The target is an ARM repeat superfamily protein from Mesangiospermae.

Target sequence: MQFQGCINLTVNLLQSESSSACEAAAGLLRSISSVNVYRDVVAESGAIEEITGLLSQPSLTPEVMEQSLCILWNLSVDEKLRVKIANPDVLPLLIKSLEDEDLRVKEAAGGVLANLTLTHSNHKIMVEAGIVPKLVSVLSLF

Starting binder sequence: MDEEELEKVESAIEDFRKKVDELKKLAKKSNDKDDKKELKELAKHYKRKLIFARIILRNLFFDP

Computed backbone of the complex, before any changes:
Amino acid sequence: MQFQGCINLTVNLLQSESSSACEAAAGLLRSISSVNVYRDVVAESGAIEEITGLLSQPSLTPEVMEQSLCILWNLSVDEKLRVKIANPDVLPLLIKSLEDEDLRVKEAAGGVLANLTLTHSNHKIMVEAGIVPKLVSVLSLF
Amino acid sequence: MDEEELEKVESAIEDFRKKVDELKKLAKKSNDKDDKKELKELAKHYKRKLIFARIILRNLFFDP
């Protein structure tokens, strides 16, 4: 009840121009989304949409990027949320993140994408988004 | 899926696995604590990448 309102406010803070506020919000949402009972509430508060916007920003810090991907990773445990996450706006950003310079970002992106493959209806759109040639490229960069 | 593309991914995975094994061997041979720690962390990173690649490949093409 009170916690629902806090989740809504925290999701809105992902849009904050304050880098520290955005980072704090992302970290809190990561913790909240790791709890099964709050997963749907986090998604219903618009977290997937807000994170899509964040990941589209060219100057996002690795810390916020990792936290955002970890939120998506936590949400992707739920099959219906996998379908929502595997969309044309987010998929290219996830696949691009496999080549990020930050190790934590790479690992989180891999985790999200691996979970998304658990839902068969996602397979066509993931292949069409170029995940296969990206895997070859990433594995060739030693 | 294109059979040629699948072979490229499988070959890249196998080459990558060999490099992870090489990193583990280098870590065992190192007497420098900082080098040993750095090599182990790098091996962990690449092992995680390999695990995700194998899961993705299996689910997309081999397991419903």
């Amino acid at each position: 009840m009170q916690f629902q309102g806090c989740i809504n406010l925290t999701v809105n803070l992902l849009q904050s121009e304050s880098s520290s506020a955005c980072e704090a919000a992302a970290g809190l949402l990561r913790s909240i989304s790791s709890v099964n009972v709050y997963r749907d509430v986090v998604a219903e508060s618009g977290a997937i949409e807000e994170i899509t916007g964040l990941l589209s920003q060219p100057s996002l810090t690795p810390e916020v990027m990792e936290q955002s991907l970890c939120i998506l990773w936590n949400l992707s445990v739920d099959e219906k949320l996998r379908v929502k996450i595997a969309n044309p706006d987010v998929l290219p950003l996830l696949i691009k993140s496999l080549e990020d310079e930050d190790l934590r970002v790479k690992e989180a992106a891999g985790g999200v994408l691996a979970n998304l493959t658990l839902t068969h209806s996602n397979h066509k759109i993931m292949v069409e988004a170029g995940i296969v040639p990206k895997l070859v490229s990433v594995l060739s960069l030693f | 899926m294109d059979e040629e593309e699948l072979e490229k991914v499988e070959s890249a995975i196998e080459d990558f696995r060999k490099k992870v094994d090489e990193l583990k061997k280098l870590a065992k041979k190192s007497n420098d604590k900082d080098d040993k720690k750095e090599l182990k962390e790098l091996a962990k990173h690449y092992k995680r990448k390999l695990i995700f690649a194998r899961i993705i490949l299996r689910n997309l093409f081999f397991d419903p």

All structures and outcomes described here come from computation, and none has been measured in the laboratory.

We begin with E5Q and P64A in the binder, which together are predicted to leave affinity about the same. Glu5, in the first helix, only grazes the target's Val132, and Pro64, in the tail, only grazes its His120. Neither replacement holds a steady contact, so these touches appear to matter little. We keep the starting design.

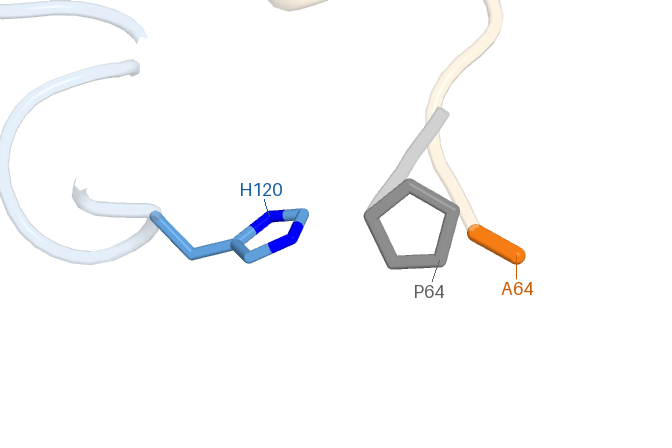
P64A is shown near the target's His120, with the old side chain gray, the new one orange and target residues blue. Only one of the repeated predictions is pictured each time, with dashes for its possible hydrogen bonds; only those that persist from model to model count as bonds in the text.

The mutant combining L23M, R48Q and A53E is expected to be a far weaker binder. Leu23 originally rests on the target's Phe142, Arg48 on its Glu107 and Ala53 on its Leu139, but the mutant cannot be placed reliably. Pressing a charged glutamate against leucine may be costly, as may removing a positive charge beside Glu107, though we cannot separate the effects.

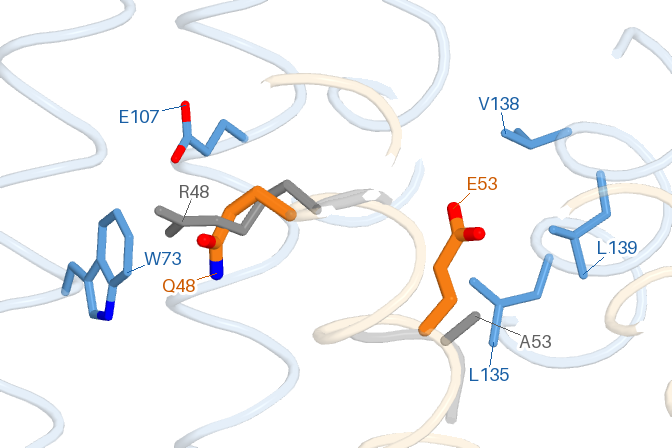
A53E and R48Q are shown with the target's Glu107 and Leu139.

Pairing H45Y with P64A is predicted to reduce affinity. His45, in the binder's second helix, lies against the target's Leu103 and hydrogen-bonds to its Glu107; with tyrosine, the binding mode becomes uncertain. Since P64A was tolerated earlier, suspicion falls on the larger ring at position 45.

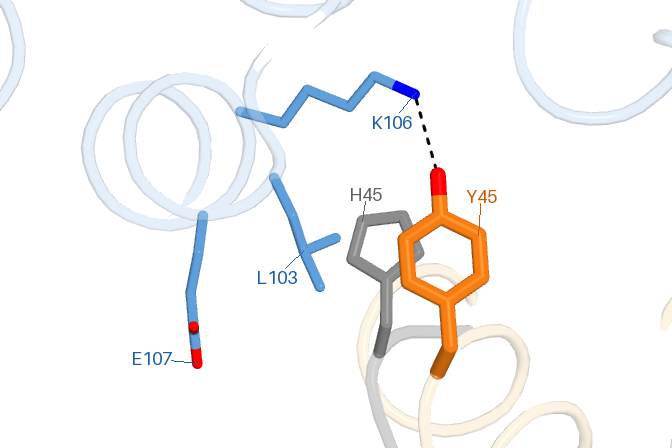
H45Y is shown with the target's Leu103 and Glu107.

With I55P, F61Q and D63H, the binder is predicted to bind much more weakly. Ile55 covers the target's Ala114, Phe61 meets its Val132, and Asp63 just brushes its His120. No dependable complex emerges for the mutant. Proline could disrupt the second helix, and glutamine gives up a hydrophobic ring, so there is more than one plausible cause.

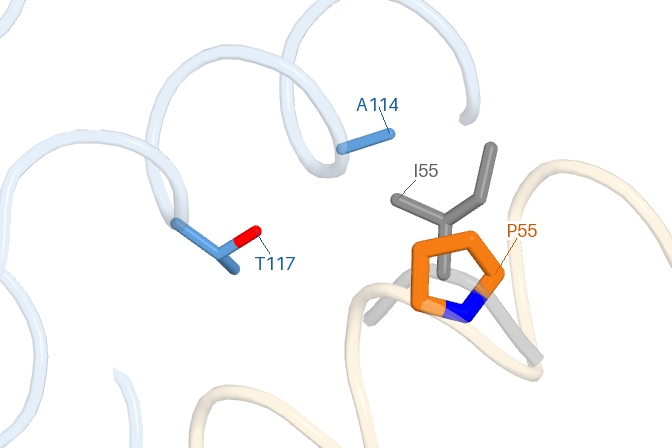
I55P is shown beside the target's Ala114 and Thr117.

L60I on its own is expected to make no real difference to affinity. Isoleucine sits against the same target residues as leucine: Thr117, His123 and Val127. This patch seems to accept either shape of medium-sized hydrophobic side chain, and we stay with Leu60.

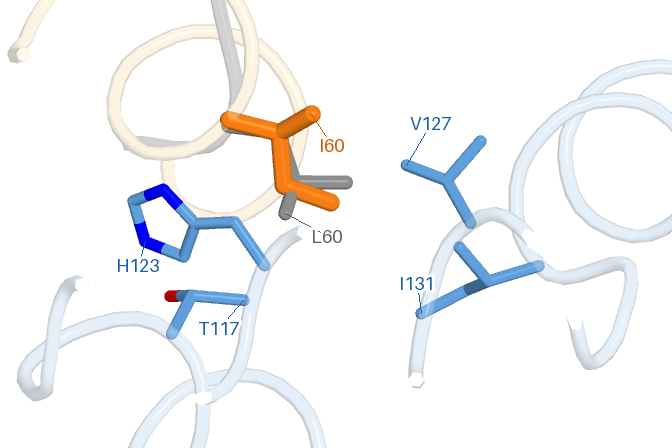
L60I is shown among the target's Thr117, His123 and Val127.

The single substitution R48S is predicted to weaken binding. Arginine lies along the target's Glu107, whereas the serine mutant finds no convincing position on the target. Serine is short and neutral, which suggests that reach, positive charge or both are useful here.

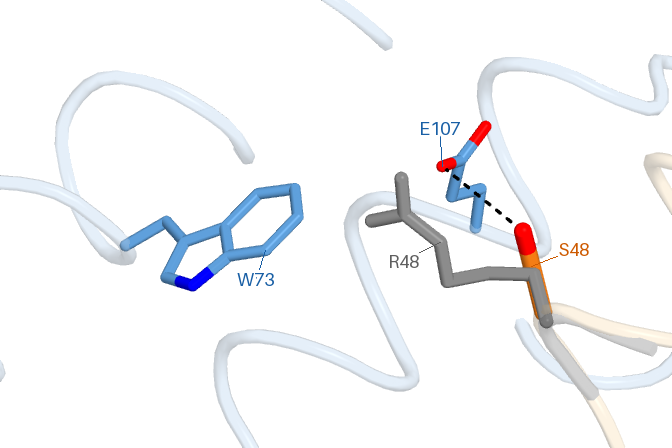
R48S is shown with the target's Trp73 and Glu107.

For K19A, the predicted affinity drops sharply. Lys19, in the binder's first helix, leans on the target's terminal Phe142, and without it the complex is poorly defined. A lysine's long hydrocarbon stem can cover an aromatic ring, which alanine is probably too short to do from here.

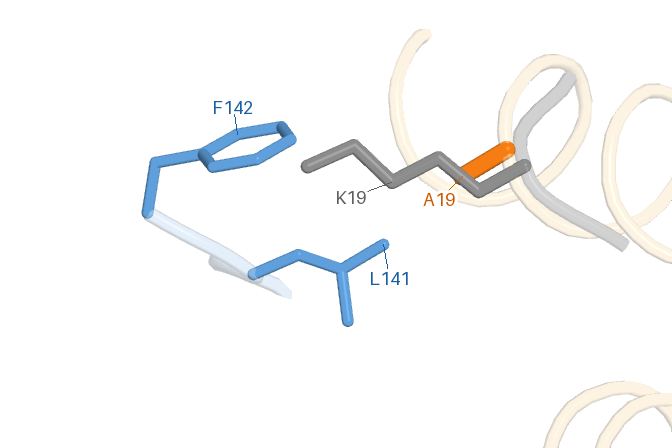
K19A is shown next to the target's Leu141 and Phe142.

Together, E5N, K8P and L60Y are expected to give a much weaker binder. Glu5 and Lys8 scarcely reach the target's Val132 and Val136, while Leu60 nestles among its Thr117, His123 and Val127. The mutant has no trustworthy arrangement to inspect. Proline may damage the first helix, or tyrosine may crowd a site that takes leucine and isoleucine.

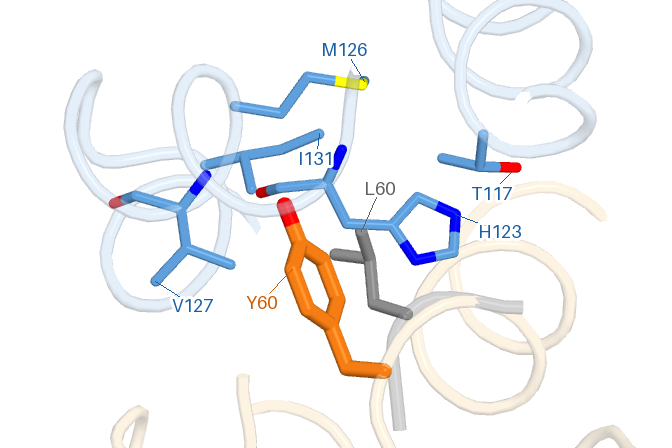
L60Y, laid onto the earlier design's pose, is shown with the target's Thr117, His123 and Val127.

Next is K49I, which is predicted to bind far more tightly. Lys49 touches the target's Val138 and Leu139, but also brings its positive charge close to the target's Lys106. Isoleucine instead packs against Lys106 and Glu107, and the binder's Tyr46 and Phe52 pick up contacts with the target's Leu103 and Ala114, respectively. The likely benefit is that snug nonpolar packing replaces repulsion. This becomes the best design so far, and we build on it.

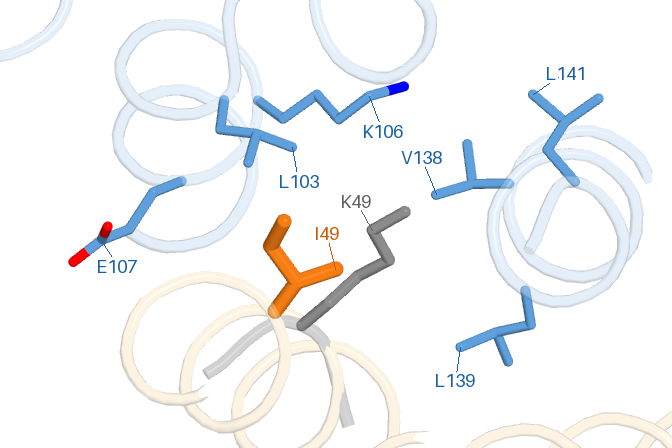
K49I is shown with the target's Lys106, Glu107, Val138 and Leu139.

Adding V9H, H45Y and I56K is expected to reduce affinity greatly. Val9 sits on the target's Val136, His45 hydrogen-bonds to its Glu107, and Ile56 fills a largely hydrophobic pocket formed by its Leu113, Ala114, Thr117, Ile131 and Leu135. The mutant's placement is unresolved. Burying lysine in that pocket would be expensive, although the other substitutions may contribute.

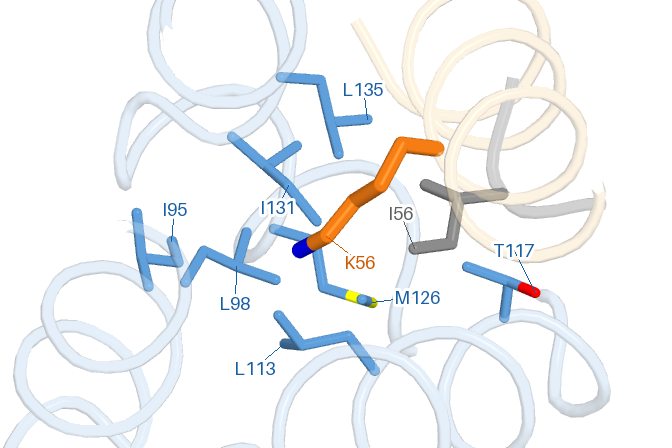
I56K, laid onto the earlier design's pose, is shown with the target's Leu113, Thr117, Ile131 and Leu135.

Y46K alone is predicted to bind more weakly than the best design so far. Tyr46 spans the target's Leu103 and Phe142, while lysine makes no lasting contact. In this setting, the flexible chain apparently fails to replace the ring's packing, so we retain tyrosine.

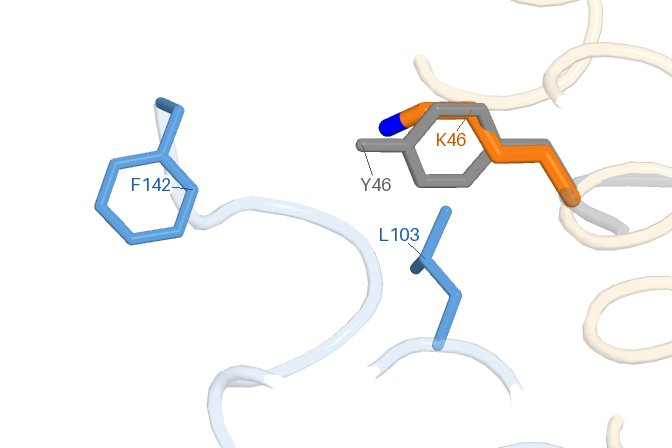
Y46K is shown with the target's Leu103 and Phe142.

The mutant carrying F16A and H45R is expected to be a stronger binder. Ala16 still touches the target's Leu139 and Phe142, as phenylalanine did. Arg45 keeps histidine's contacts with the target's Leu103 and Arg104, and turns the hydrogen bond to its Glu107 into a salt bridge. The binder's Ile49 also gains a contact with the target's Phe142, and its Leu57 with Val132. Charge pairing and a closer fit could both help, but neither substitution is tested alone. We carry both forward.

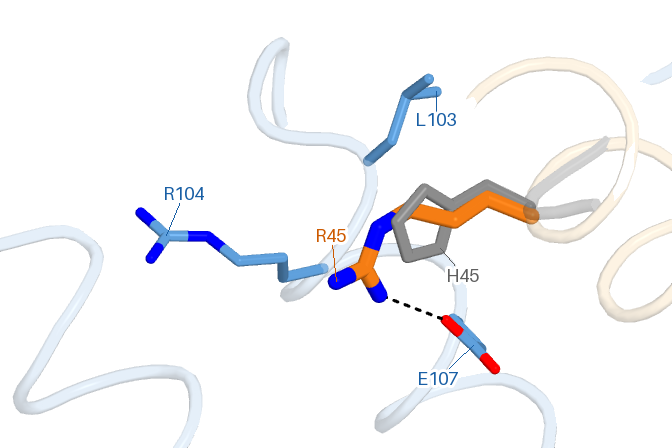
H45R is shown with the target's Leu103, Arg104 and Glu107.

Returning to position 49, we find that I49F is predicted to reduce affinity. The ring keeps the target's Lys106 and Phe142 and reaches its Leu98, Val138 and Leu139, but leaves Glu107. Farther along, the binder's Phe61 loses the target's Val132. Extra bulk may shift the helix, though the contacts do not fully explain the loss. Ile49 stays.

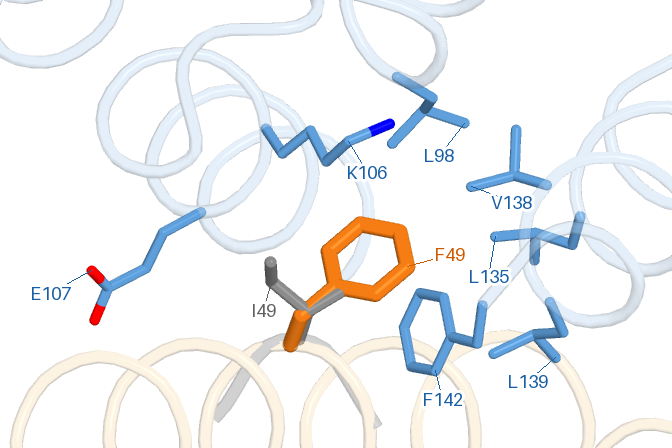
I49F is shown with the target's Leu98, Lys106, Glu107, Val138, Leu139 and Phe142.

The combination of L42E, Y46K and R48K is expected to enhance affinity. Glu42 rests on the target's Leu103 as leucine did, and Lys48 preserves the salt bridge that Arg48 by now makes with its Glu107. Lys46 this time packs against the target's Leu103 and Phe142 and hydrogen-bonds to the Phe142 backbone. Because Y46K was unfavorable earlier, its surroundings seem to matter; Glu42, one helical turn away, might steady it. All three substitutions enter the best design so far.

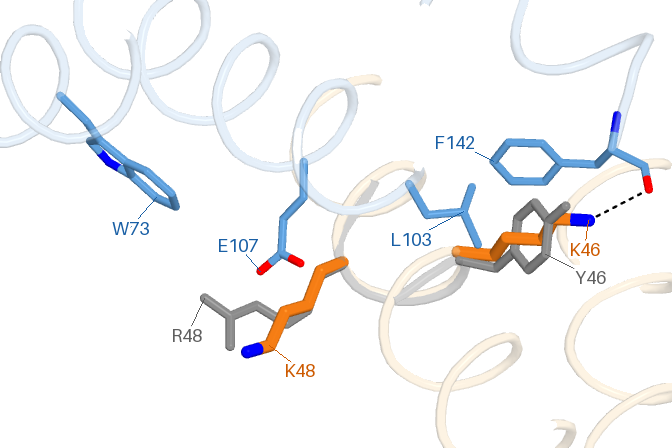
Y46K and R48K are shown with the target's Leu103, Glu107 and Phe142.

A mutant with K46L, I49W and I56L is predicted to bind far more weakly. Leu46 keeps the target's Phe142 but loses Leu103 and the backbone hydrogen bond. Trp49, like phenylalanine before it, reaches the target's Leu98 and leaves Glu107. Leu56 retains the target's Ile131 and Leu135 but misses Leu113, Ala114 and Thr117. The binder's Ala16 also comes away from the target. Shape seems to count as well as hydrophobicity, though no single substitution can be blamed.

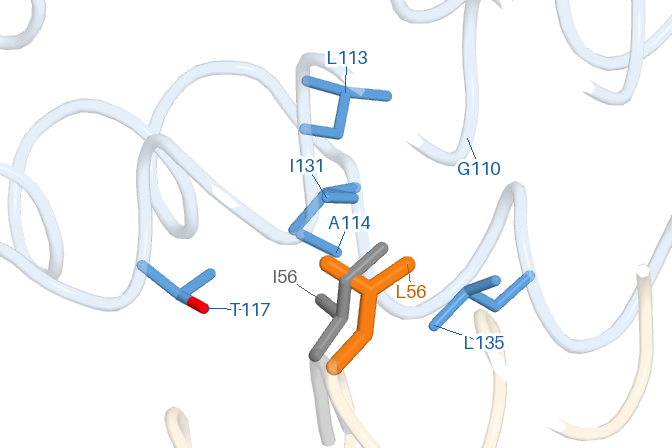
I56L is shown with the target's Leu113, Ala114, Thr117, Ile131 and Leu135.

With E3Q, V9A and V20I, predicted affinity is essentially unchanged. Position 3 has no steady target contact either way, Ala9 loosens valine's hold on the target's Val136, and Ile20 only skims its Phe142. The binder's Asp63 gains a hydrogen bond to the target's His120, so small gains and losses may cancel. We do not adopt these substitutions.

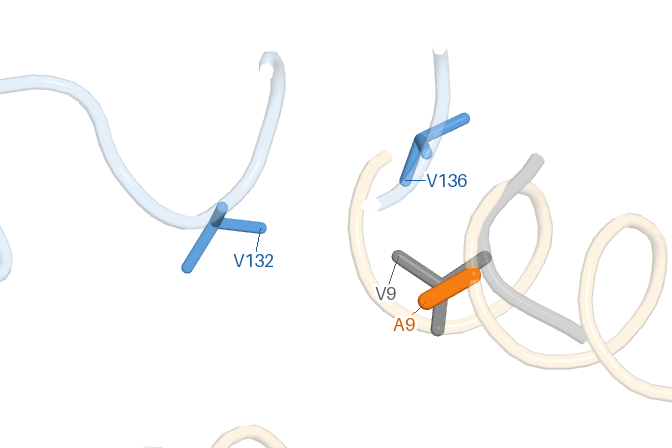
V9A is shown with the target's Val132 and Val136.

The best design overall carries F16A, L42E, H45R, Y46K, R48K and K49I. It has a confidently modelled interface and is predicted to bind far more tightly than the starting design.

Final binder sequence: MDEEELEKVESAIEDARKKVDELKKLAKKSNDKDDKKELKEEAKRKKKILIFARIILRNLFFDP

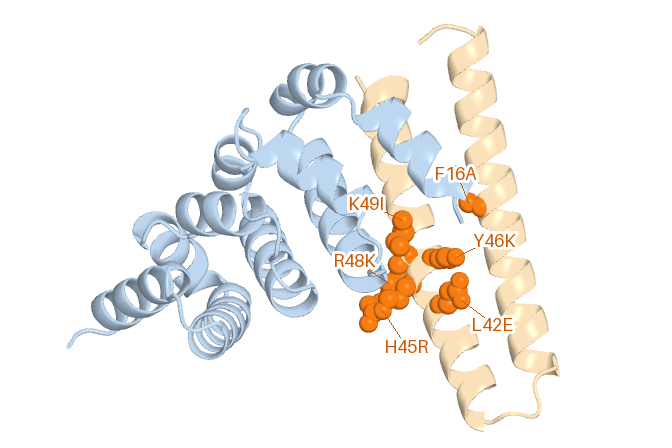
The whole final complex is shown with the target pale blue, the binder pale orange and side chains that differ from the start as orange spheres.

For this target, the predictions favor a binder whose second helix carries most of the interface. Its nonpolar face uses Phe52 against the target's Trp73, Gly110 and Gly111, Ile56 in the pocket between Leu113 and Leu135, and leucine or isoleucine at 60 against Val127, supported by Ala53, Ile55, Leu57 and Phe61. Position 49 does best with a compact hydrophobic side chain, isoleucine, beside the target's Lys106. Long, positive side chains at 45 and 48 suit the target's Glu107. Its Phe142 is covered by the binder's Lys19 and by position 46, where lysine's value depends on context.

The predictions argue against lysine or an aromatic ring at 49, and against shortening Lys19 or the basic residue at 48. More tentatively, since these substitutions come only in combinations, they disfavor tyrosine at 45 or 60, charges at 53 or 56, and proline within either helix.